Designing a minibinder for a DUF402 domain-containing protein from Branchiibius

The target is a DUF402 domain-containing protein from Branchiibius, or possibly one domain of it.

Target sequence: MSVNPADFVVGTPVHLNFRKWDDREHWQSDGVLLGEDEYGVWLGFRAGCRHYRPGHSFTASPDHVIAIPRNEGWVGRLYDTPTDDGVRIYVDLSSTTTWTASDNGLVATLIDLDLDVIENGDGYCFIDDEDEFIEHQSLFGYPPEVIARVRADADALLEEVHAHRPPFDDDTTQNWLGTLRSL

Starting binder sequence: MSEPAKKARRLLKRYYTEPGKREKFAAAMERINLPEKADEILRLAEKKGGKLTARELERIVDSR

This is the structural model for those sequences.
């Protein structure tokens, strides 16, 4: 049963449930609801939070916030301090997100569609995982309209991220991190 | 692909065409706790024109 995150309070636990096209588990992680704005639903993740999938896990650092658009197929991770490998902005291309309730709060479910748009702390921007995207087109049989949409969205997001257009501007990141850090 | 292998690929892409790439890549690999893998990755990349497949990277990164 779909739910509206607007009906939940700030601080509500949120499980982020990435899937692959064939519905196998991809990365799972747990954060908290921060609120909403015109760009979508915002989640917060503190340094040390776990990311896991079958056979793999790691702890994420530093603190970050995630934008989940209501009707667009991407998820944006925004850092004020770059990760250990230099990432400041990390945008996953995905399906649109489905929201459901759990015993503990909310679940955001979406399909990972391989391409990522990345900006490093030094401003270098690129699209990652193109090899995986090509391979998965055959392996999973992505429909042509999905392939075209994901490619077009990645190219558009690369420009938006590079130009720091909202929500990829520094003020947006700092404001939502402020909310996370006040909880 | 494992998260450490993905990080290594991104770092290779970032530094492979830079002056002083060996030192820069080695330093970056140390920050992600894989200093011992840096030389092997760079040597293989040099043989292959700067690109490694996900499988090649995982074999190096996830090996003992």
């Amino acid at each position: 049963m779909s739910v509206n995150p607007a009906d939940f309070v700030v601080g509500t636990p949120v499980h982020l449930n990435f899937r692959k096209w064939d519905d196998r588990e991809h990365w799972q992680s747990d954060g908290v609801l921060l609120g909403e704005d015109e760009y979508g639903v915002w989640l917060g993740f503190r340094a040390g939070c776990r990311h896991y999938r079958p056979g793999h896990s790691f702890t994420a650092s530093p603190d970050h916030v995630i934008a989940i658009p209501r009707n667009e197929g991407w998820v944006g991770r925004l850092y004020d301090t770059p990760t250990d490998d230099g990432v400041r902005i990390y945008v996953d291309l995905s399906s649109t997100t489905t929201w459901t309730a759990s015993d503990n709060g909310l679940v955001a479910t979406l399909i990972d569609l391989d391409l990522d748009v990345i900006e490093n702390g030094d401003g270098y921007c690129f699209i990652d995982d193109e090899d995986e995207f090509i391979e998965h087109q055959s392996l999973f049989g992505y429909p042509p309209e999905v392939i075209a949409r994901v490619r077009a969205d990645a190219d558009a997001l690369l420009e938006e991220v590079h130009a720091h257009r909202p929500p990829f501007d520094d003020d947006t990141t700092q404001n939502w991190l402020g909310t996370l850090r006040s909880l | 692909m494992s998260e450490p292998a993905k990080k290594a690929r991104r770092l290779l892409k970032r530094y492979y065409t830079e002056p002083g790439k060996r030192e820069k890549f080695a330093a970056a690999m140390e920050r992600i706790n894989l200093p011992e893998k840096a030389d092997e990755i760079l040597r293989l990349a040099e043989k292959k024109g700067g690109k490694l497949t996900a499988r090649e990277l995982e074999r190096i990164v996830d090996s003992r």

Every structure and every effect on binding described here comes from computation, with no experimental measurement behind it.

1. What does Arg9→Gln do in the binder's first helix, where the arginine forms salt bridges with the target's Asp128, Asp129 and Glu132? The candidate ranks worse than the starting design, which remains the working design. It has no reliable modelled position on the target. Glutamine is polar but neutral, so it probably cannot replace a positive charge facing this acidic cluster.

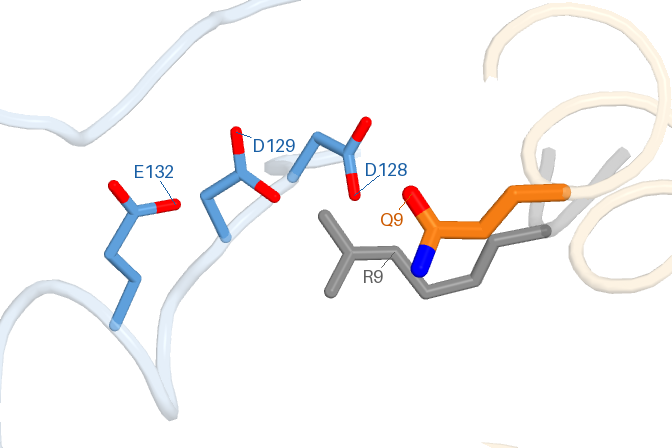
Arg9→Gln beside the target's Asp128, Asp129 and Glu132, with the old side chain in gray, the new one in orange and target residues in blue. Each close-up shows one of several predicted models, with close polar atoms joined by dashes; a bond that most other predictions lack is treated as absent in the text.

2. Next door, the binder's Arg10 pairs with the target's Asp85 and Asp128 and lies against Ile118 and Phe126, so how does Arg10→Ala fare? Predicted binding is far weaker, and the binder cannot be placed with confidence. Arginine offers a charged tip for carboxylates and a long stem for nonpolar neighbors. Alanine likely gives up both roles at once.

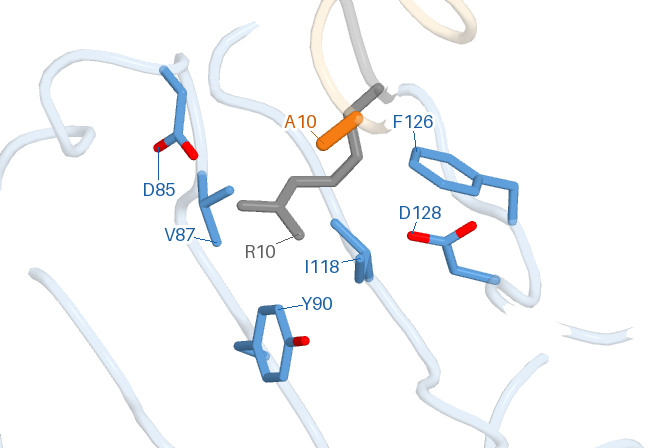
Arg10→Ala among the target's Asp85, Ile118, Phe126 and Asp128.

3. Does the binder's Arg9→Tyr suit the spot where arginine meets the target's Asp128, Asp129 and Glu132? The substitution is computed to be strongly unfavorable and leaves the binding arrangement uncertain. Tyrosine can donate a hydrogen bond, but like glutamine it is uncharged, and its rigid ring may also fit poorly here.

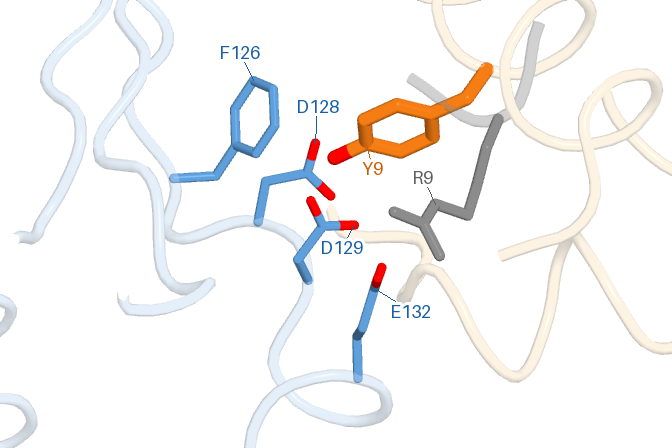
Arg9→Tyr near the target's Phe126, Asp128, Asp129 and Glu132.

4. What happens when the binder takes Met1→Ser, Ser2→Thr and Ile32→Leu together? The Met1 backbone hydrogen-bonds to the target's Arg53, Ser2 grazes Arg53 and His56, and Ile32, in the second helix, rests on Asp84 and Asp85. This candidate ranks worse and is set aside. No dependable complex emerges, so the contacts cannot show which substitution is responsible.

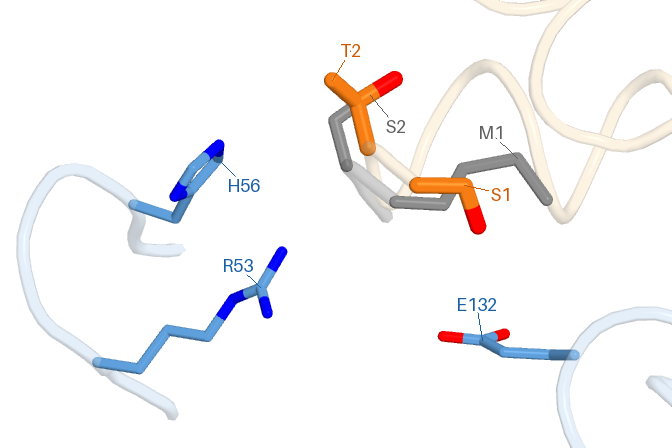
Met1→Ser and Ser2→Thr with the target's Arg53, His56 and Glu132.

5. How does Ser2→Asn do alone, in the binder's N-terminal loop, where serine only brushes the target's Arg53 and His56? Predicted binding is stronger, and this becomes the working design. Asparagine makes the same marginal contacts, so they do not explain the gain.

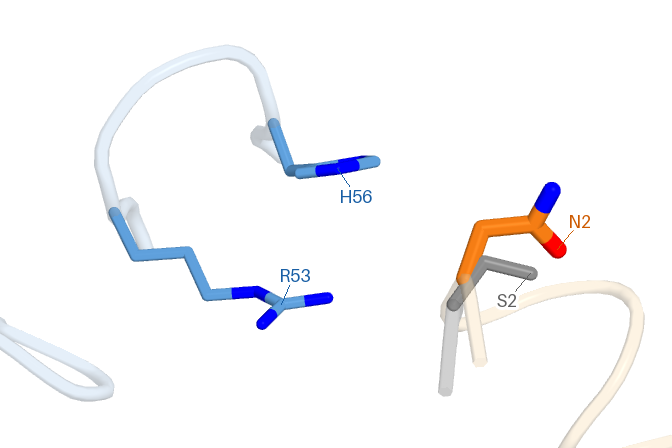
Ser2→Asn near the target's Arg53 and His56.

6. Asp62, in the binder's fourth helix, has no persistent contact with the target, so what follows from Asp62→Phe? It is expected to reduce affinity greatly, and the binder's placement becomes unreliable. No lost contact accounts for this. Exchanging a small charged group for a large hydrophobic ring may disturb the binder itself or the way it approaches the target.

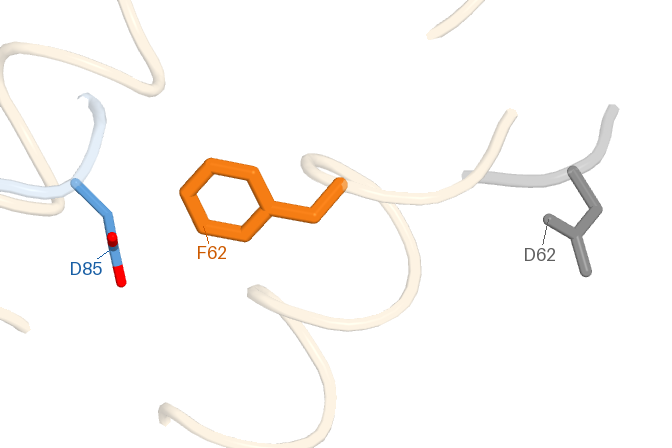
Asp62→Phe, with the candidate laid onto the earlier design's pose and the target's Asp85 drawn.

7. What comes of Arg31→Glu, which reverses the charge on a binder residue in the second helix that just reaches the target's Asp84? The candidate ranks worse than the working design. Glutamate keeps the same glancing contact, but it now sets a negative charge near another. Repulsion is a plausible cause, since charges interact even without close packing.

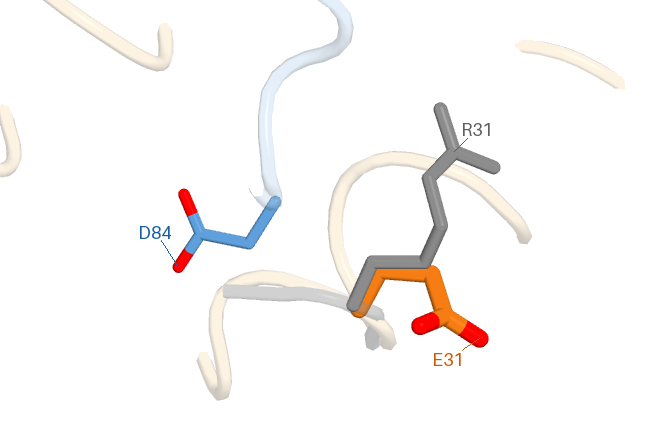
Arg31→Glu next to the target's Asp84.

8. How do Pro35→Ala and Glu36→Val in the binder's third helix, with Leu57→Tyr in its fourth, affect the design when none of the old residues steadily touches the target? Together they are computed to be highly unfavorable, with no trustworthy docked structure. Interface contacts offer no explanation. The binder's own fold may suffer, though no single substitution can be blamed.

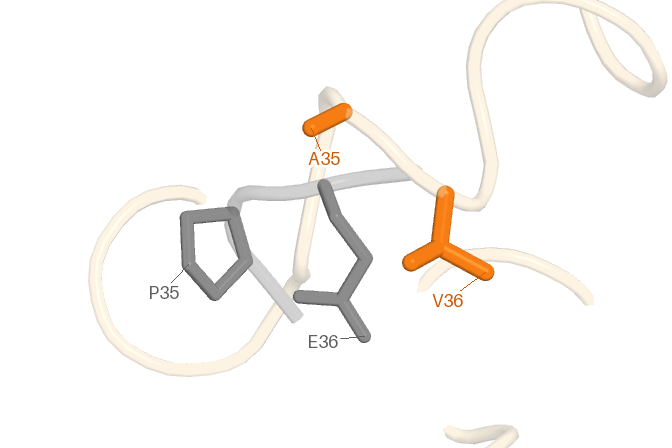
Pro35→Ala and Glu36→Val, with the candidate laid onto the earlier design's pose and no target residue close enough to draw.

9. With Asn2 in the working design, the binder's Arg9 bridges to the target's Asp129, Asp131 and Glu132, so what does Arg9→Gln do in this setting? Predicted binding is weaker. Gln9 makes no lasting contact, and the binder's Lys13 also loses a hydrogen bond to the backbone of the target's Ile127. A positive charge at position 9 appears to help hold this stretch of helix against the acidic patch.

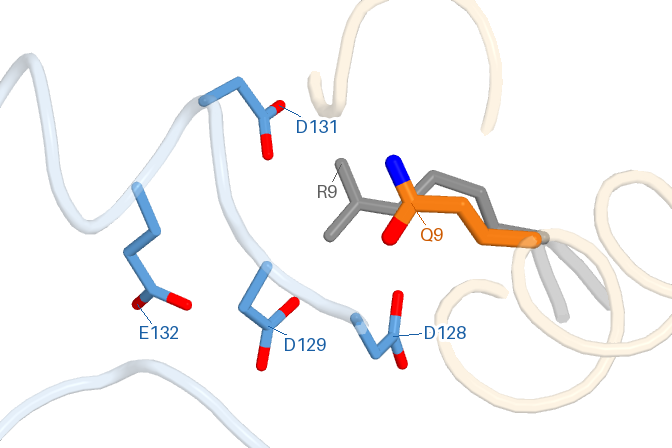
Arg9→Gln with the target's Asp128, Asp129, Asp131 and Glu132.

10. What is the effect of Asn2→Tyr, given that the binder's asparagine only skims the target's Arg53 and His56? It ranks better and is carried forward as the working design. Tyr2 nestles against the target's Trp27, His51 and Phe58 and hydrogen-bonds to His51 and Arg77. Its binder neighbors gain too: Met1 now leans on the target's Tyr90, while Glu3 meets Trp27 and forms a salt bridge with Arg53. The likely benefit is that the N-terminal loop now engages an aromatic surface with polar groups beside it.

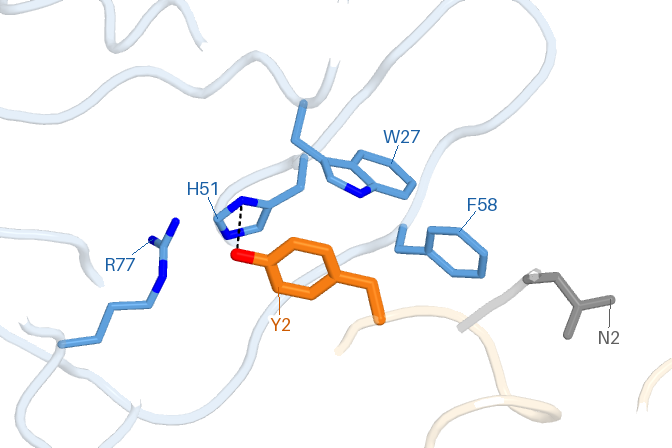
Asn2→Tyr with the target's Trp27, His51, Phe58 and Arg77, the old binder laid onto the new pose.

11. How does the binder respond to Tyr2→Phe, Glu3→Phe and Arg31→Tyr at once? Tyr2 sits against the target's Trp27, His51 and Phe58 and bonds to His51 and Arg77, Glu3 touches Trp27 and Phe58 and pairs with Arg53, and Arg31 grazes Asp84. The combination is expected to reduce affinity sharply, and no convincing complex is found. Phenylalanine has neither the tyrosine hydroxyl nor the glutamate charge, so lost polar bonds may contribute, but the individual effects cannot be separated.

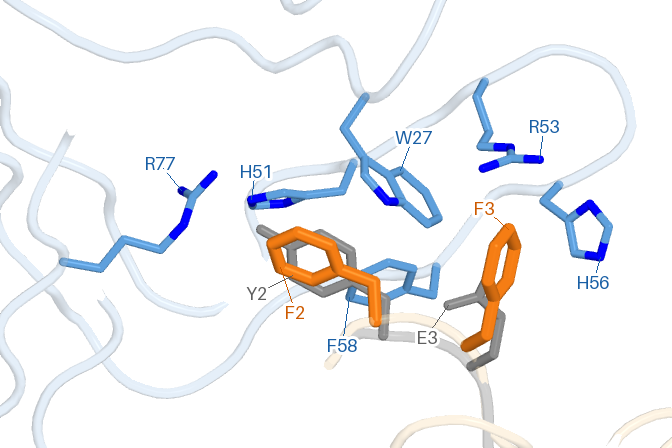
Tyr2→Phe and Glu3→Phe near the target's Trp27, His51, Arg53, Phe58 and Arg77.

12. What does Asp62→Phe do in the working design that carries Tyr2, where the binder's aspartate still has no stable target contact? It ranks far worse, again with an uncertain placement. The contacts remain uninformative, but the same result in two settings suggests that this position tolerates a bulky hydrophobic residue poorly.

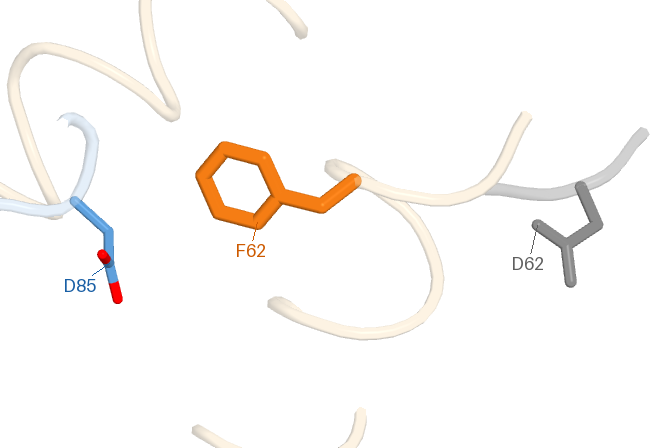
Asp62→Phe in the Tyr2 design, laid onto the earlier pose, with the target's Asp85 drawn.

13. The binder's Glu3 lies against the target's Trp27 and Phe58 and pairs with Arg53, so how does Glu3→Val compare? The substitution is computed to be unfavorable. Valine retains the Trp27 contact but loses Phe58 and the salt bridge. A short, branched, nonpolar side chain seems a poor match for a site that offers polar partners as well as rings.

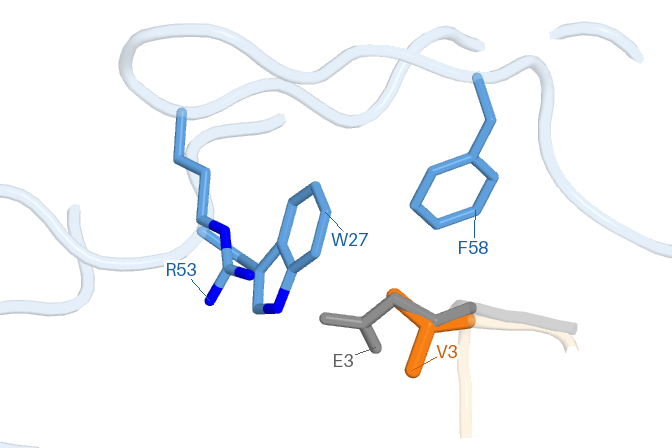
Glu3→Val beside the target's Trp27, Arg53 and Phe58.

14. What results from combining Tyr2→Asn, Glu3→Asp and Arg9→Lys in the binder? Tyr2 engages the target's Trp27, His51, Phe58 and Arg77, Glu3 contacts Trp27, Phe58 and Arg53, and Arg9 bridges to Asp129, Asp131 and Glu132. This candidate is expected to enhance affinity and becomes the working design. The binder shifts on the target. Asn2 hydrogen-bonds to the target's Asp85 and rests on Tyr90. Asp3 gives up the Arg53 salt bridge but hydrogen-bonds to Trp27 and stays against Phe58, while Lys9 keeps the bridges to Asp129 and Asp131. The binder's Met1 trades its packing against Tyr90 for Trp27, His51 and Phe58, the site Tyr2 had filled. Further along, the binder's Leu11 and Lys13 lose touch with the target's Asp85 and Phe126, respectively. The gain probably reflects the whole rearrangement, which keeps the aromatic site occupied and position 9 positive, and no one substitution can claim it.

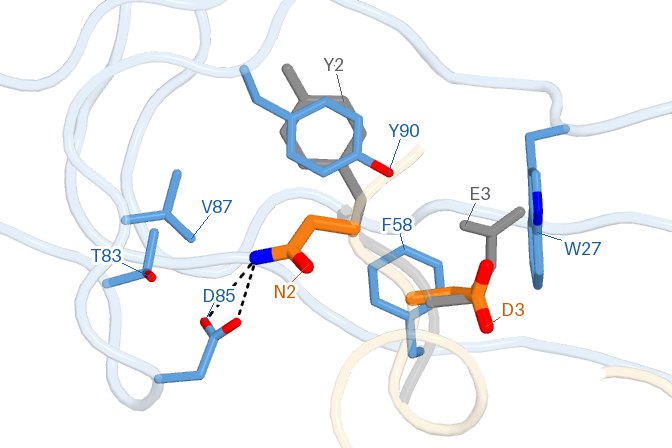
Tyr2→Asn and Glu3→Asp with the target's Trp27, Phe58, Asp85 and Tyr90, the old binder laid onto the new pose.

15. Where do Arg31→Lys, Ile32→His and Glu58→Asp together leave the binder? Arg31 lightly touches the target's Asp84, Ile32 rests on Asp84 and Asp85, and the binder's Glu58, in the fourth helix, pairs with Arg53 and lies against His56. Predicted binding is weaker, so the working design stands. His32 and Asp58 keep their predecessors' partners, while Lys31 makes no steady contact. The binder's Lys6 exchanges a salt bridge to the target's Glu132 for one to Asp116, and its Lys7 gains one to Asp85. These modest changes do not clearly explain the decline or point to one substitution.

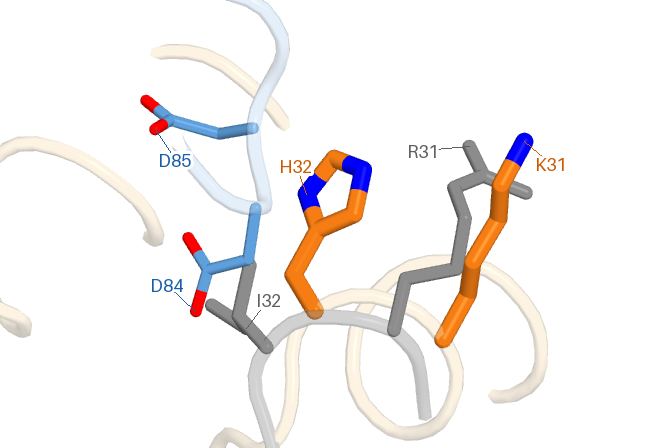
Ile32→His and Arg31→Lys near the target's Asp84 and Asp85.

The best design overall is candidate 14, which differs from the start by Ser2→Asn, Glu3→Asp and Arg9→Lys. It ranks far better than the starting design, and its interface is predicted with confidence.

Final binder sequence: MNDPAKKAKRLLKRYYTEPGKREKFAAAMERINLPEKADEILRLAEKKGGKLTARELERIVDSR

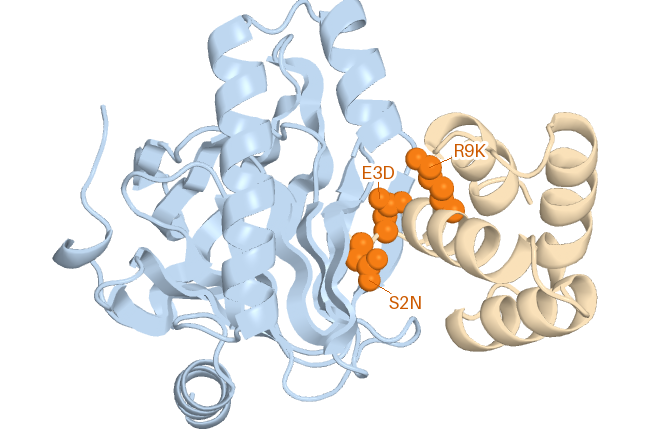
The whole final complex, with the target in pale blue, the binder in pale orange and the side chains that differ from the start as orange spheres.

For this target, the predictions favor a positively charged first helix facing its acidic residues. The binder's Arg10 pairs with the target's Asp85 and Asp128 while lying along Ile118 and Phe126. Position 9 suits lysine or arginine, aimed at Asp129 and Asp131. The binder's Lys6 and Lys7 add salt bridges to Asp129, Glu132 and Asp84, though neither was substituted.

At the N-terminus, the predictions favor filling the site formed by the target's Trp27, His51 and Phe58, either with Tyr2 or, in the best design, with Met1, whose backbone also bonds to the target's Tyr90 and Asp92. Positions 2 and 3 do best with side chains that can hydrogen-bond, finally asparagine and aspartate. Elsewhere, the binder's Ile32 rests on the target's Asp84 and Asp85, its Glu58 pairs with Arg53, and its Asp62 ends up hydrogen-bonded to His56.

The predictions disfavor neutral residues at binder position 9, alanine at 10, valine at 3, glutamate at 31 and phenylalanine at 62. They also counsel care with residues that seem to lie outside the interface, since changing these can sharply weaken modelled binding.